User: The target is a PilZ domain-containing protein from an Acidobacteriota bacterium: MQLPEYGEWNDPISTRRSKRIETDVLIEVRGEDFAYAGETVRVSLHGALIRTSAPLQLGTPVTVYVHRTGKSAQAHIVSVVHDTGSRYGIELDHPSNIWGVTATPVDWKVC

The starting nanobody, numbered sequentially along its chain, is: DVQLQASGGGSVQAGGSLRLSCVASQNVFSTGAAGWYRQVPGSQRERVALIFNRRIDYAGSVEGRFTISRDNAKNSIYLQMNNLKPEDSAVYYCRALGRGDYWGQGTQVTVSS

Predicted structure:
């Protein structure tokens, strides 16, 4: 099985910025001229793997709004998973726990 | 052009029930998120219930009392509102969020003590 191999989602432990937690959180992905619903698959302090029907491209700036917490953050697309055509890796412009994970890994506090 | 038409509001005594309906002019509820929001004058709209794929997410203040449902064959969503309280009084708006972001015109719900 092949996953996106670059960035926070496949980093070796020595280069990992933050641990990934599997959590399914409802989000909105918004750009200048669009707004789409989505959900997370995995999250970290630095970003997320998300599922959405939005046709996003690498580098696209988006605002991610998290329904559970009411928090928003600026992000951009860093990977596209083409095997389904609906999953994207995103990186938050500023590391943050917008996701509402309460039992956070230790390394979520070192960024 | 997508039109969402909300209906089913009205006046009811506390403890009562109402069922809201929202009909879309196009198939917009099956391909994205669909939900209900409410607004009291002078406040921001707040999420009441949202359905996306198999997930349903309720505001804590309504969980256990309200139920959202979707009928894709009728391009409709519904909100069953039970055990209504005066603090549930608001204009209720339906929303479809997918390729676009569409809102209904609202339907007034008034719950008296």
């Amino acid at each position: 099985m092949q996953l996106p191999e670059y960035g926070e989602w496949n980093d070796p432990i020595s280069t990992r910025r933050s641990k990934r937690i599997e959590t399914d959180v409802l989000i909105e992905v918004r750009g200048e001229d669009f707004a789409y619903a989505g959900e997370t698959v995995r999250v970290s302090l630095h970003g997320a793997l998300i599922r959405t029907s939005a046709p996003l491209q690498l580098g696209t700036p988006v605002t991610v709004y998290v329904h559970r917490t009411g928090k928003s953050a600026q992000a951009h697309i860093v990977s596209v998973v083409h095997d389904t055509g609906s999953r994207y890796g995103i990186e938050l412009d500023h590391p943050s726990n917008i996701w509402g994970v309460t039992a956070t890994p230790v390394d979520w506090k070192v960024c | 052009d997508v039109q969402l038409q909300a209906s089913g509001g009205g006046s009811v005594q506390a403890g009562g029930s109402l069922r809201l309906s929202c009909v879309a002019s196009q198939n917009v509820f099956s391909t994205g998120a669909a939900g209900w929001y409410r607004q009291v004058p002078g406040s921001q709209r707040e999420r009441v219930a949202l359905i996306f794929n198999r997930r349903i997410d309720y505001a804590g203040s309504v969980e256990g009392r309200f139920t959202i449902s979707r009928d894709n064959a009728k391009n409709s969503i519904y909100l069953q509102m039970n055990n209504l309280k005066p603090e549930d009084s608001a204009v209720y708006y339906c929303r479809a969020l997918g390729r676009g972001d569409y809102w209904g015109q609202g339907t007034q719900v008034t719950v008296s003590s």

All structures and binding effects here are inferred by computation rather than observed.

In the first trial, does F52Y+G98W weaken binding?

Expert: No, it is predicted to strengthen it greatly. The starting design has no reliable placement on the target. Now Y52 in CDR2 lies across the target's L26, A37, G38 and E39, while W98 in CDR3 rests against target Y36. Broad rings plausibly suit these exposed strands, though neither change can be credited alone. This becomes the current lead.

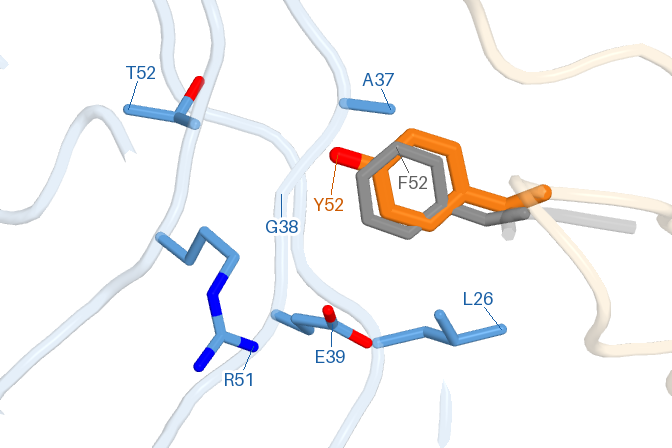
F52Y beside target L26, A37, G38 and E39, with the old side chain gray, the new one orange and target residues blue. In every panel, a dashed line is a polar contact in that particular model; the text goes by what most predictions agree on, which may be fewer bonds.

User: True or false: R55A would outperform the current lead.

Expert: False, it is predicted to underperform. R55 in CDR2 forms salt bridges with the target's D24 and E39, hydrogen-bonds to the D24 backbone and leans on D24 and L26. Alanine, short and uncharged, only grazes L26.

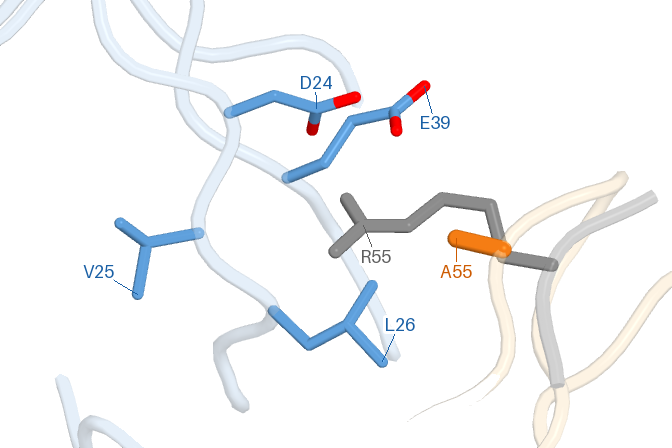
R55A with target D24, L26 and E39.

User: Could R55I+D57W boost affinity?

Expert: No, the pair is expected to reduce it. I55 touches target E39 but cannot form arginine's salt bridges. Also in CDR2, D57 only brushes target L26, and W57 finds no lasting partner. A new hydrogen bond from the binder's R47 to the target's H67 backbone apparently does not compensate.

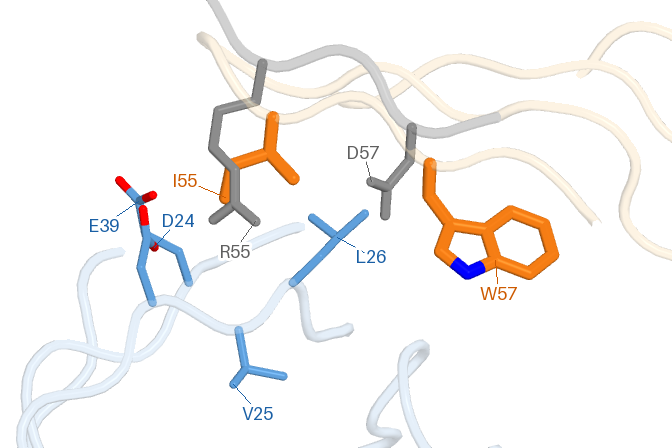
R55I+D57W with target D24, L26 and E39.

User: Does Y52L weaken binding?

Expert: Yes, in the model it does. Leucine keeps tyrosine's contacts with target L26, A37 and G38 but misses E39, so it may be an incomplete substitute for the longer ring.

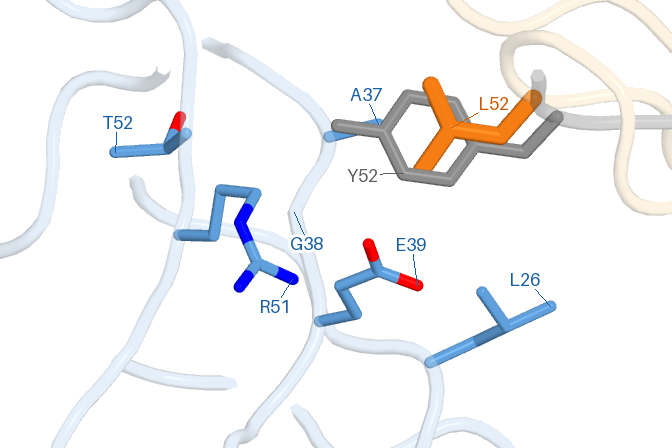
Y52L with target L26, A37, G38 and E39.

User: True or false: Y52G+G100A would beat the current lead.

Expert: False, they roughly tie in the predictions, so the lead stays. G52 only skims target L26 and E39, while A100 in CDR3 keeps glycine's backbone hydrogen bond to target A35. The binder's D57 settles against L26, and its R54 nears the like-charged target R51. These contacts do not explain why losing the ring costs so little.

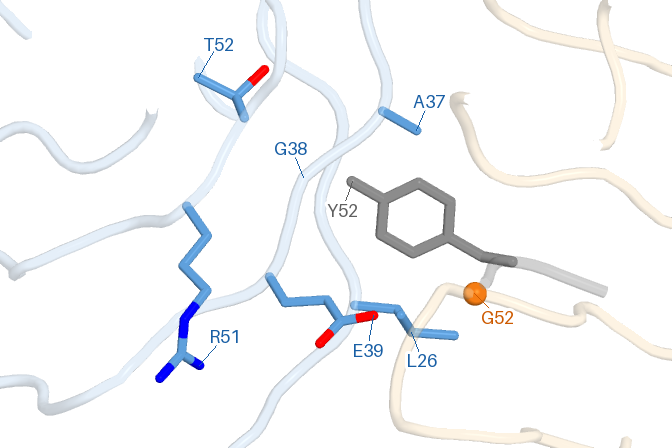
Y52G with target L26, A37, G38 and E39.

User: Could L97T improve binding?

Expert: No, predicted binding drops sharply. L97 in CDR3 nestles among the target's E28, A35, Y36 and A37, and with threonine the model finds no dependable binding position. The smaller, more polar side chain probably cannot fill this largely nonpolar spot.

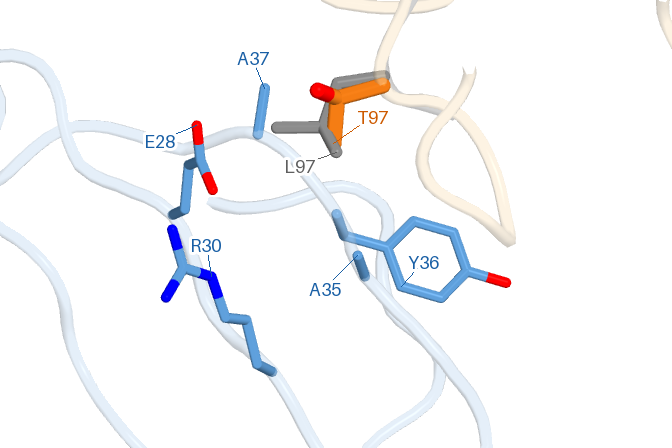
L97T with target E28, A35, Y36 and A37.

User: Does L50R+G100S weaken binding?

Expert: Yes, severely, according to the predictions. In the lead, L50 in CDR2 sits against target H67, and G100 bonds to the target's A35 backbone. The variant has no convincing placement. A long, charged arginine may fit poorly beside H67, but the serine could also be responsible.

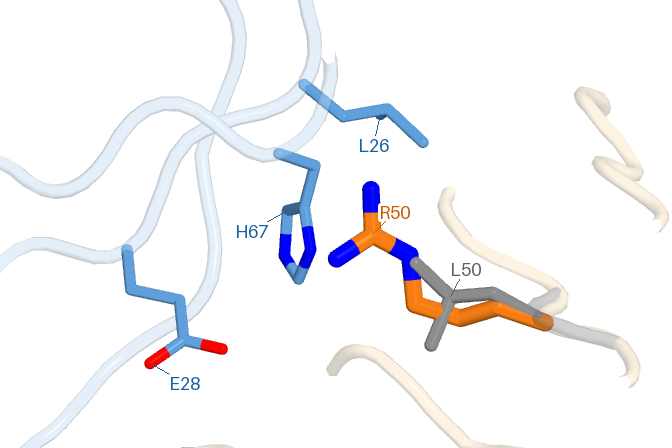
L50R, laid onto the earlier design's pose, with target L26, E28 and H67.

User: True or false: Y52D would outperform the current lead.

Expert: False, it is predicted to do far worse. Of tyrosine's four target contacts, aspartate keeps only a faint one with L26, and its negative charge may be unwelcome near target E39. The binder's R54 gains a salt bridge with E39 but also approaches the positive target R51.

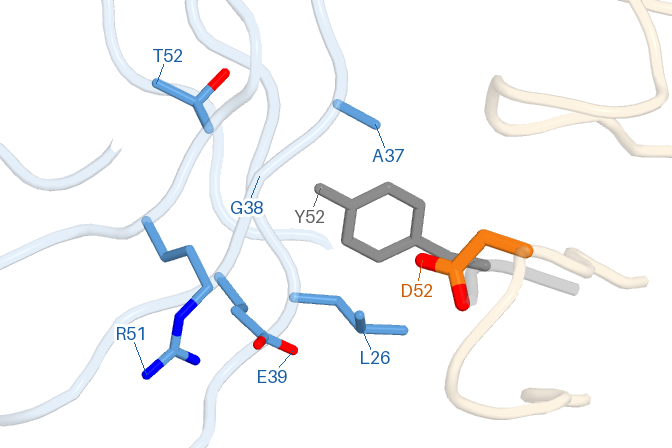
Y52D with target L26, A37, G38 and E39.

User: Could Y52K raise affinity?

Expert: No, computed affinity falls steeply. Tyrosine's contacts with target L26 and A37 through E39 give way to an uncertain placement. Since both charges fare poorly, the trouble may be putting any charge over this partly nonpolar patch.

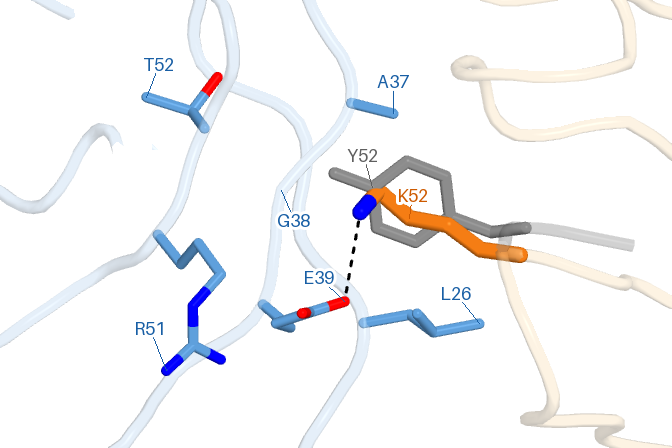
Y52K with target L26, A37, G38 and E39.

User: Does R99Y weaken binding?

Expert: Yes, the predicted loss is large. R99 in CDR3 lies along target Y36 and makes a backbone-to-backbone hydrogen bond with target A35. With tyrosine, the binder cannot be placed reliably. A rigid ring may fit poorly where a flexible chain does, though the contacts leave the cause open.

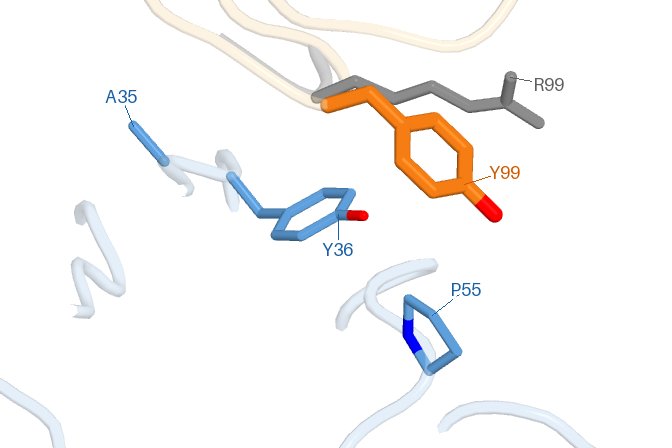
R99Y with target A35, Y36 and P55.

User: True or false: R95G would bind better than the current lead.

Expert: False, it is expected to bind much less well. R95 in CDR3 forms a salt bridge with target E28, despite the like-charged target R30 nearby. With glycine, no credible pose remains. Losing the charge pair is a likely cause, and added loop flexibility may contribute.

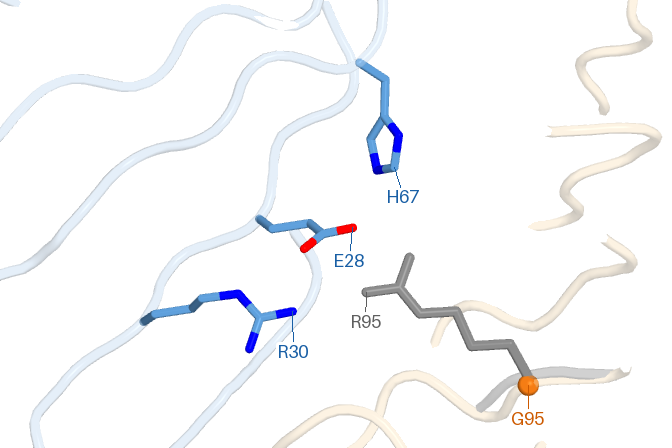
R95G, laid onto the earlier design's pose, with target E28, R30 and H67.

User: Could R55S strengthen binding?

Expert: No, the model predicts weaker binding. Serine makes only glancing contact with target D24, L26 and E39, losing both salt bridges and the hydrogen bond to D24. The binder's N53 picks up a hydrogen bond to E39, seemingly too little to make up for them.

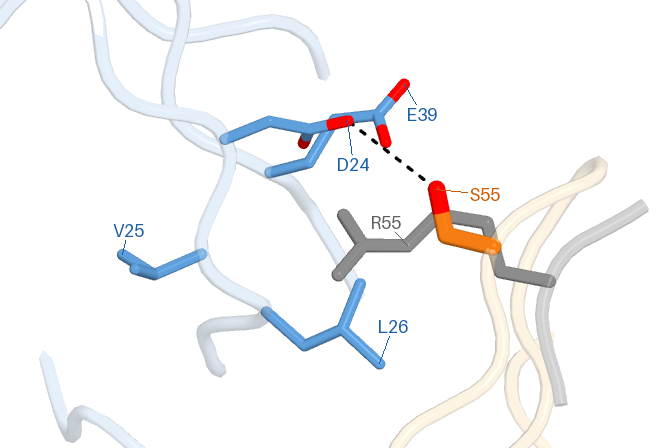
R55S with target D24, L26 and E39.

User: Does R95S weaken binding?

Expert: Yes, it is predicted to weaken it greatly, leaving the binder's position unresolved. Serine is less flexible than glycine but likewise cannot form the salt bridge to target E28, which points to the missing arginine as the shared problem.

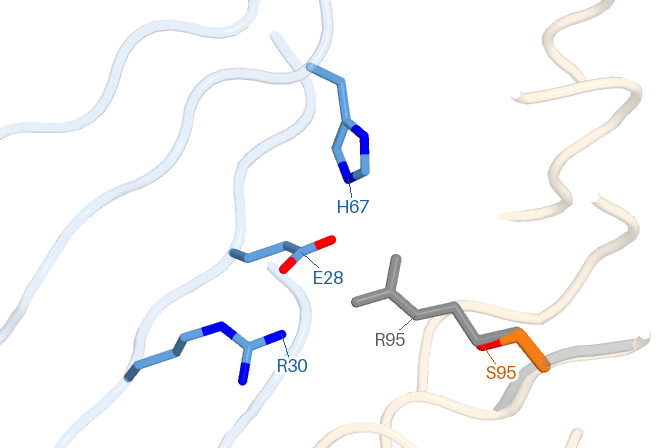
R95S, laid onto the earlier design's pose, with target E28, R30 and H67.

User: True or false: Y52R would outperform the current lead.

Expert: False, it underperforms in the predictions, and the binder adopts a different pose. R52 forms salt bridges with target D24 and E39 and touches L26, but gives up tyrosine's contacts with A37 and G38. Finding acidic partners may explain why it suffers less than aspartate or lysine.

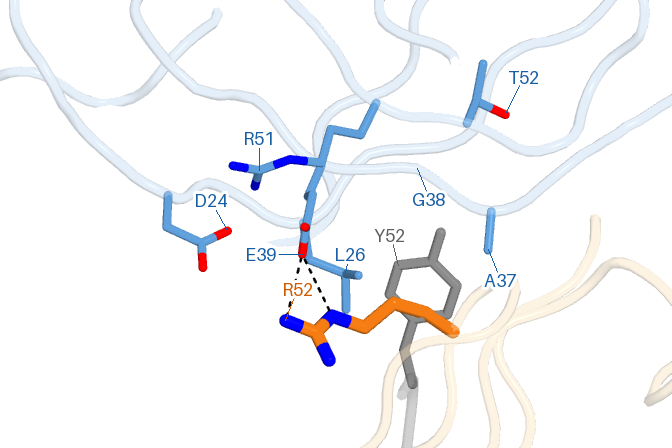
Y52R with target D24, L26, A37, G38 and E39.

User: Could A33L boost affinity?

Expert: Yes, it is predicted to. A33 in CDR1 scarcely reaches target A37, whereas leucine presses against both L26 and A37. The larger hydrophobic side chain probably fills spare room over these nonpolar residues. A33L joins F52Y+G98W in the current lead.

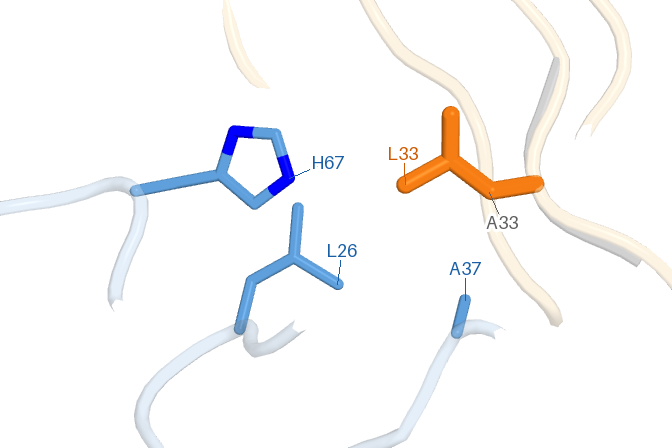
A33L with target L26, A37 and H67.

User: Does R55K weaken binding?

Expert: Yes, modelled binding is weaker. In this lead, R55 pairs with target D24 and rests on L26. Lysine keeps the D24 salt bridge but loses L26, while the binder's D57 gains a salt bridge with target R68. Charge alone seems insufficient, so arginine's reach and flat tip probably matter too.

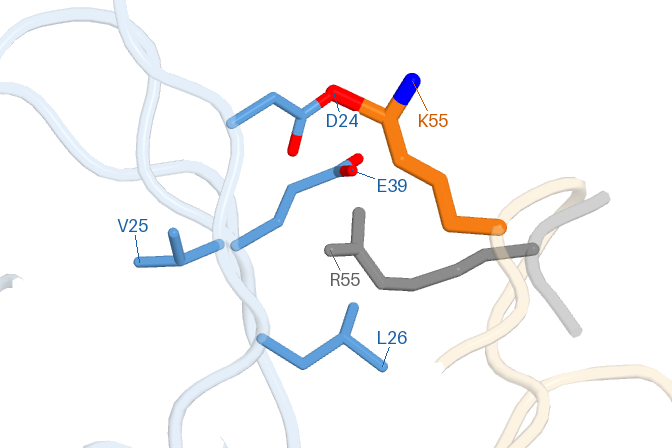
R55K with target D24, L26 and E39.

User: True or false: G100R would outperform the current lead.

Expert: True, it is predicted to outperform it, and the change is kept. Glycine's backbone hydrogen bond to target A35 is replaced by a hydrogen bond from R100 to the backbone of target D33, while the binder's L33 loses contact with A37. Arginine may suit this acidic loop, but no salt bridge appears, and the contacts only partly explain the gain.

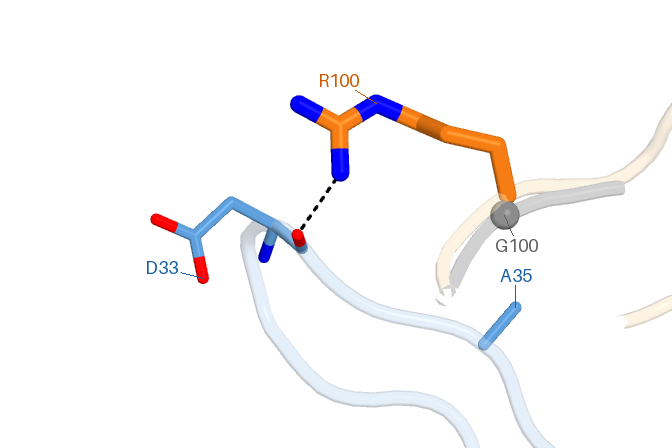
G100R with target D33 and A35.

User: Which design is best overall, and what does this target want from a binder?

Expert: The best carries A33L+F52Y+G98W+G100R and is predicted to bind far better than the start, with a confidently modelled interface: DVQLQASGGGSVQAGGSLRLSCVASQNVFSTGLAGWYRQVPGSQRERVALIYNRRIDYAGSVEGRFTISRDNAKNSIYLQMNNLKPEDSAVYYCRALWRRDYWGQGTQVTVSS

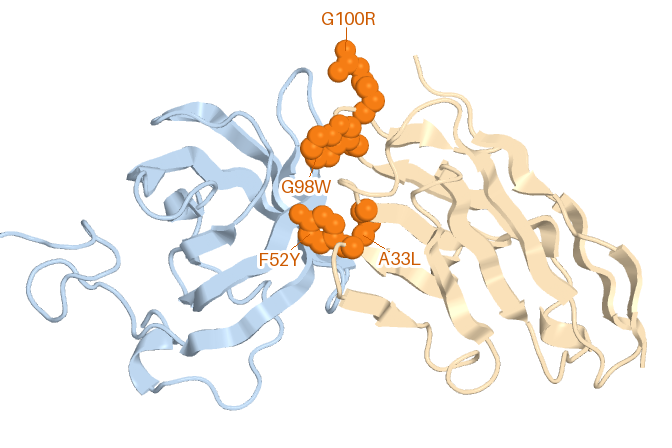
The whole final complex, with the target pale blue, the binder pale orange and side chains that differ from the start as orange spheres.

The predictions favor hydrophobic and aromatic side chains over the target's exposed strands. On the binder, L33 covers target L26, L50 meets H67, L97 sits among E28 and A35 through A37, and W98 contacts Y36 and S53. Y52 spans target L26 and A37 through E39, and hydrogen-bonds to the A37 backbone. The tie with Y52G+G100A suggests that this ring is not indispensable, though every single change away from tyrosine does worse.

Around that core, the predictions favor arginines at binder positions 55, for target D24 and E39; 95, for E28; 99, for Y36 alongside a backbone bond to A35; and 100, for the D33 backbone. The binder's D101 also pairs with target R30, though no trial tests it.

They disfavor charge or leucine at binder position 52, replacing R55 even with lysine, shrinking R95, threonine at 97, tyrosine at 99, and L50R+G100S together.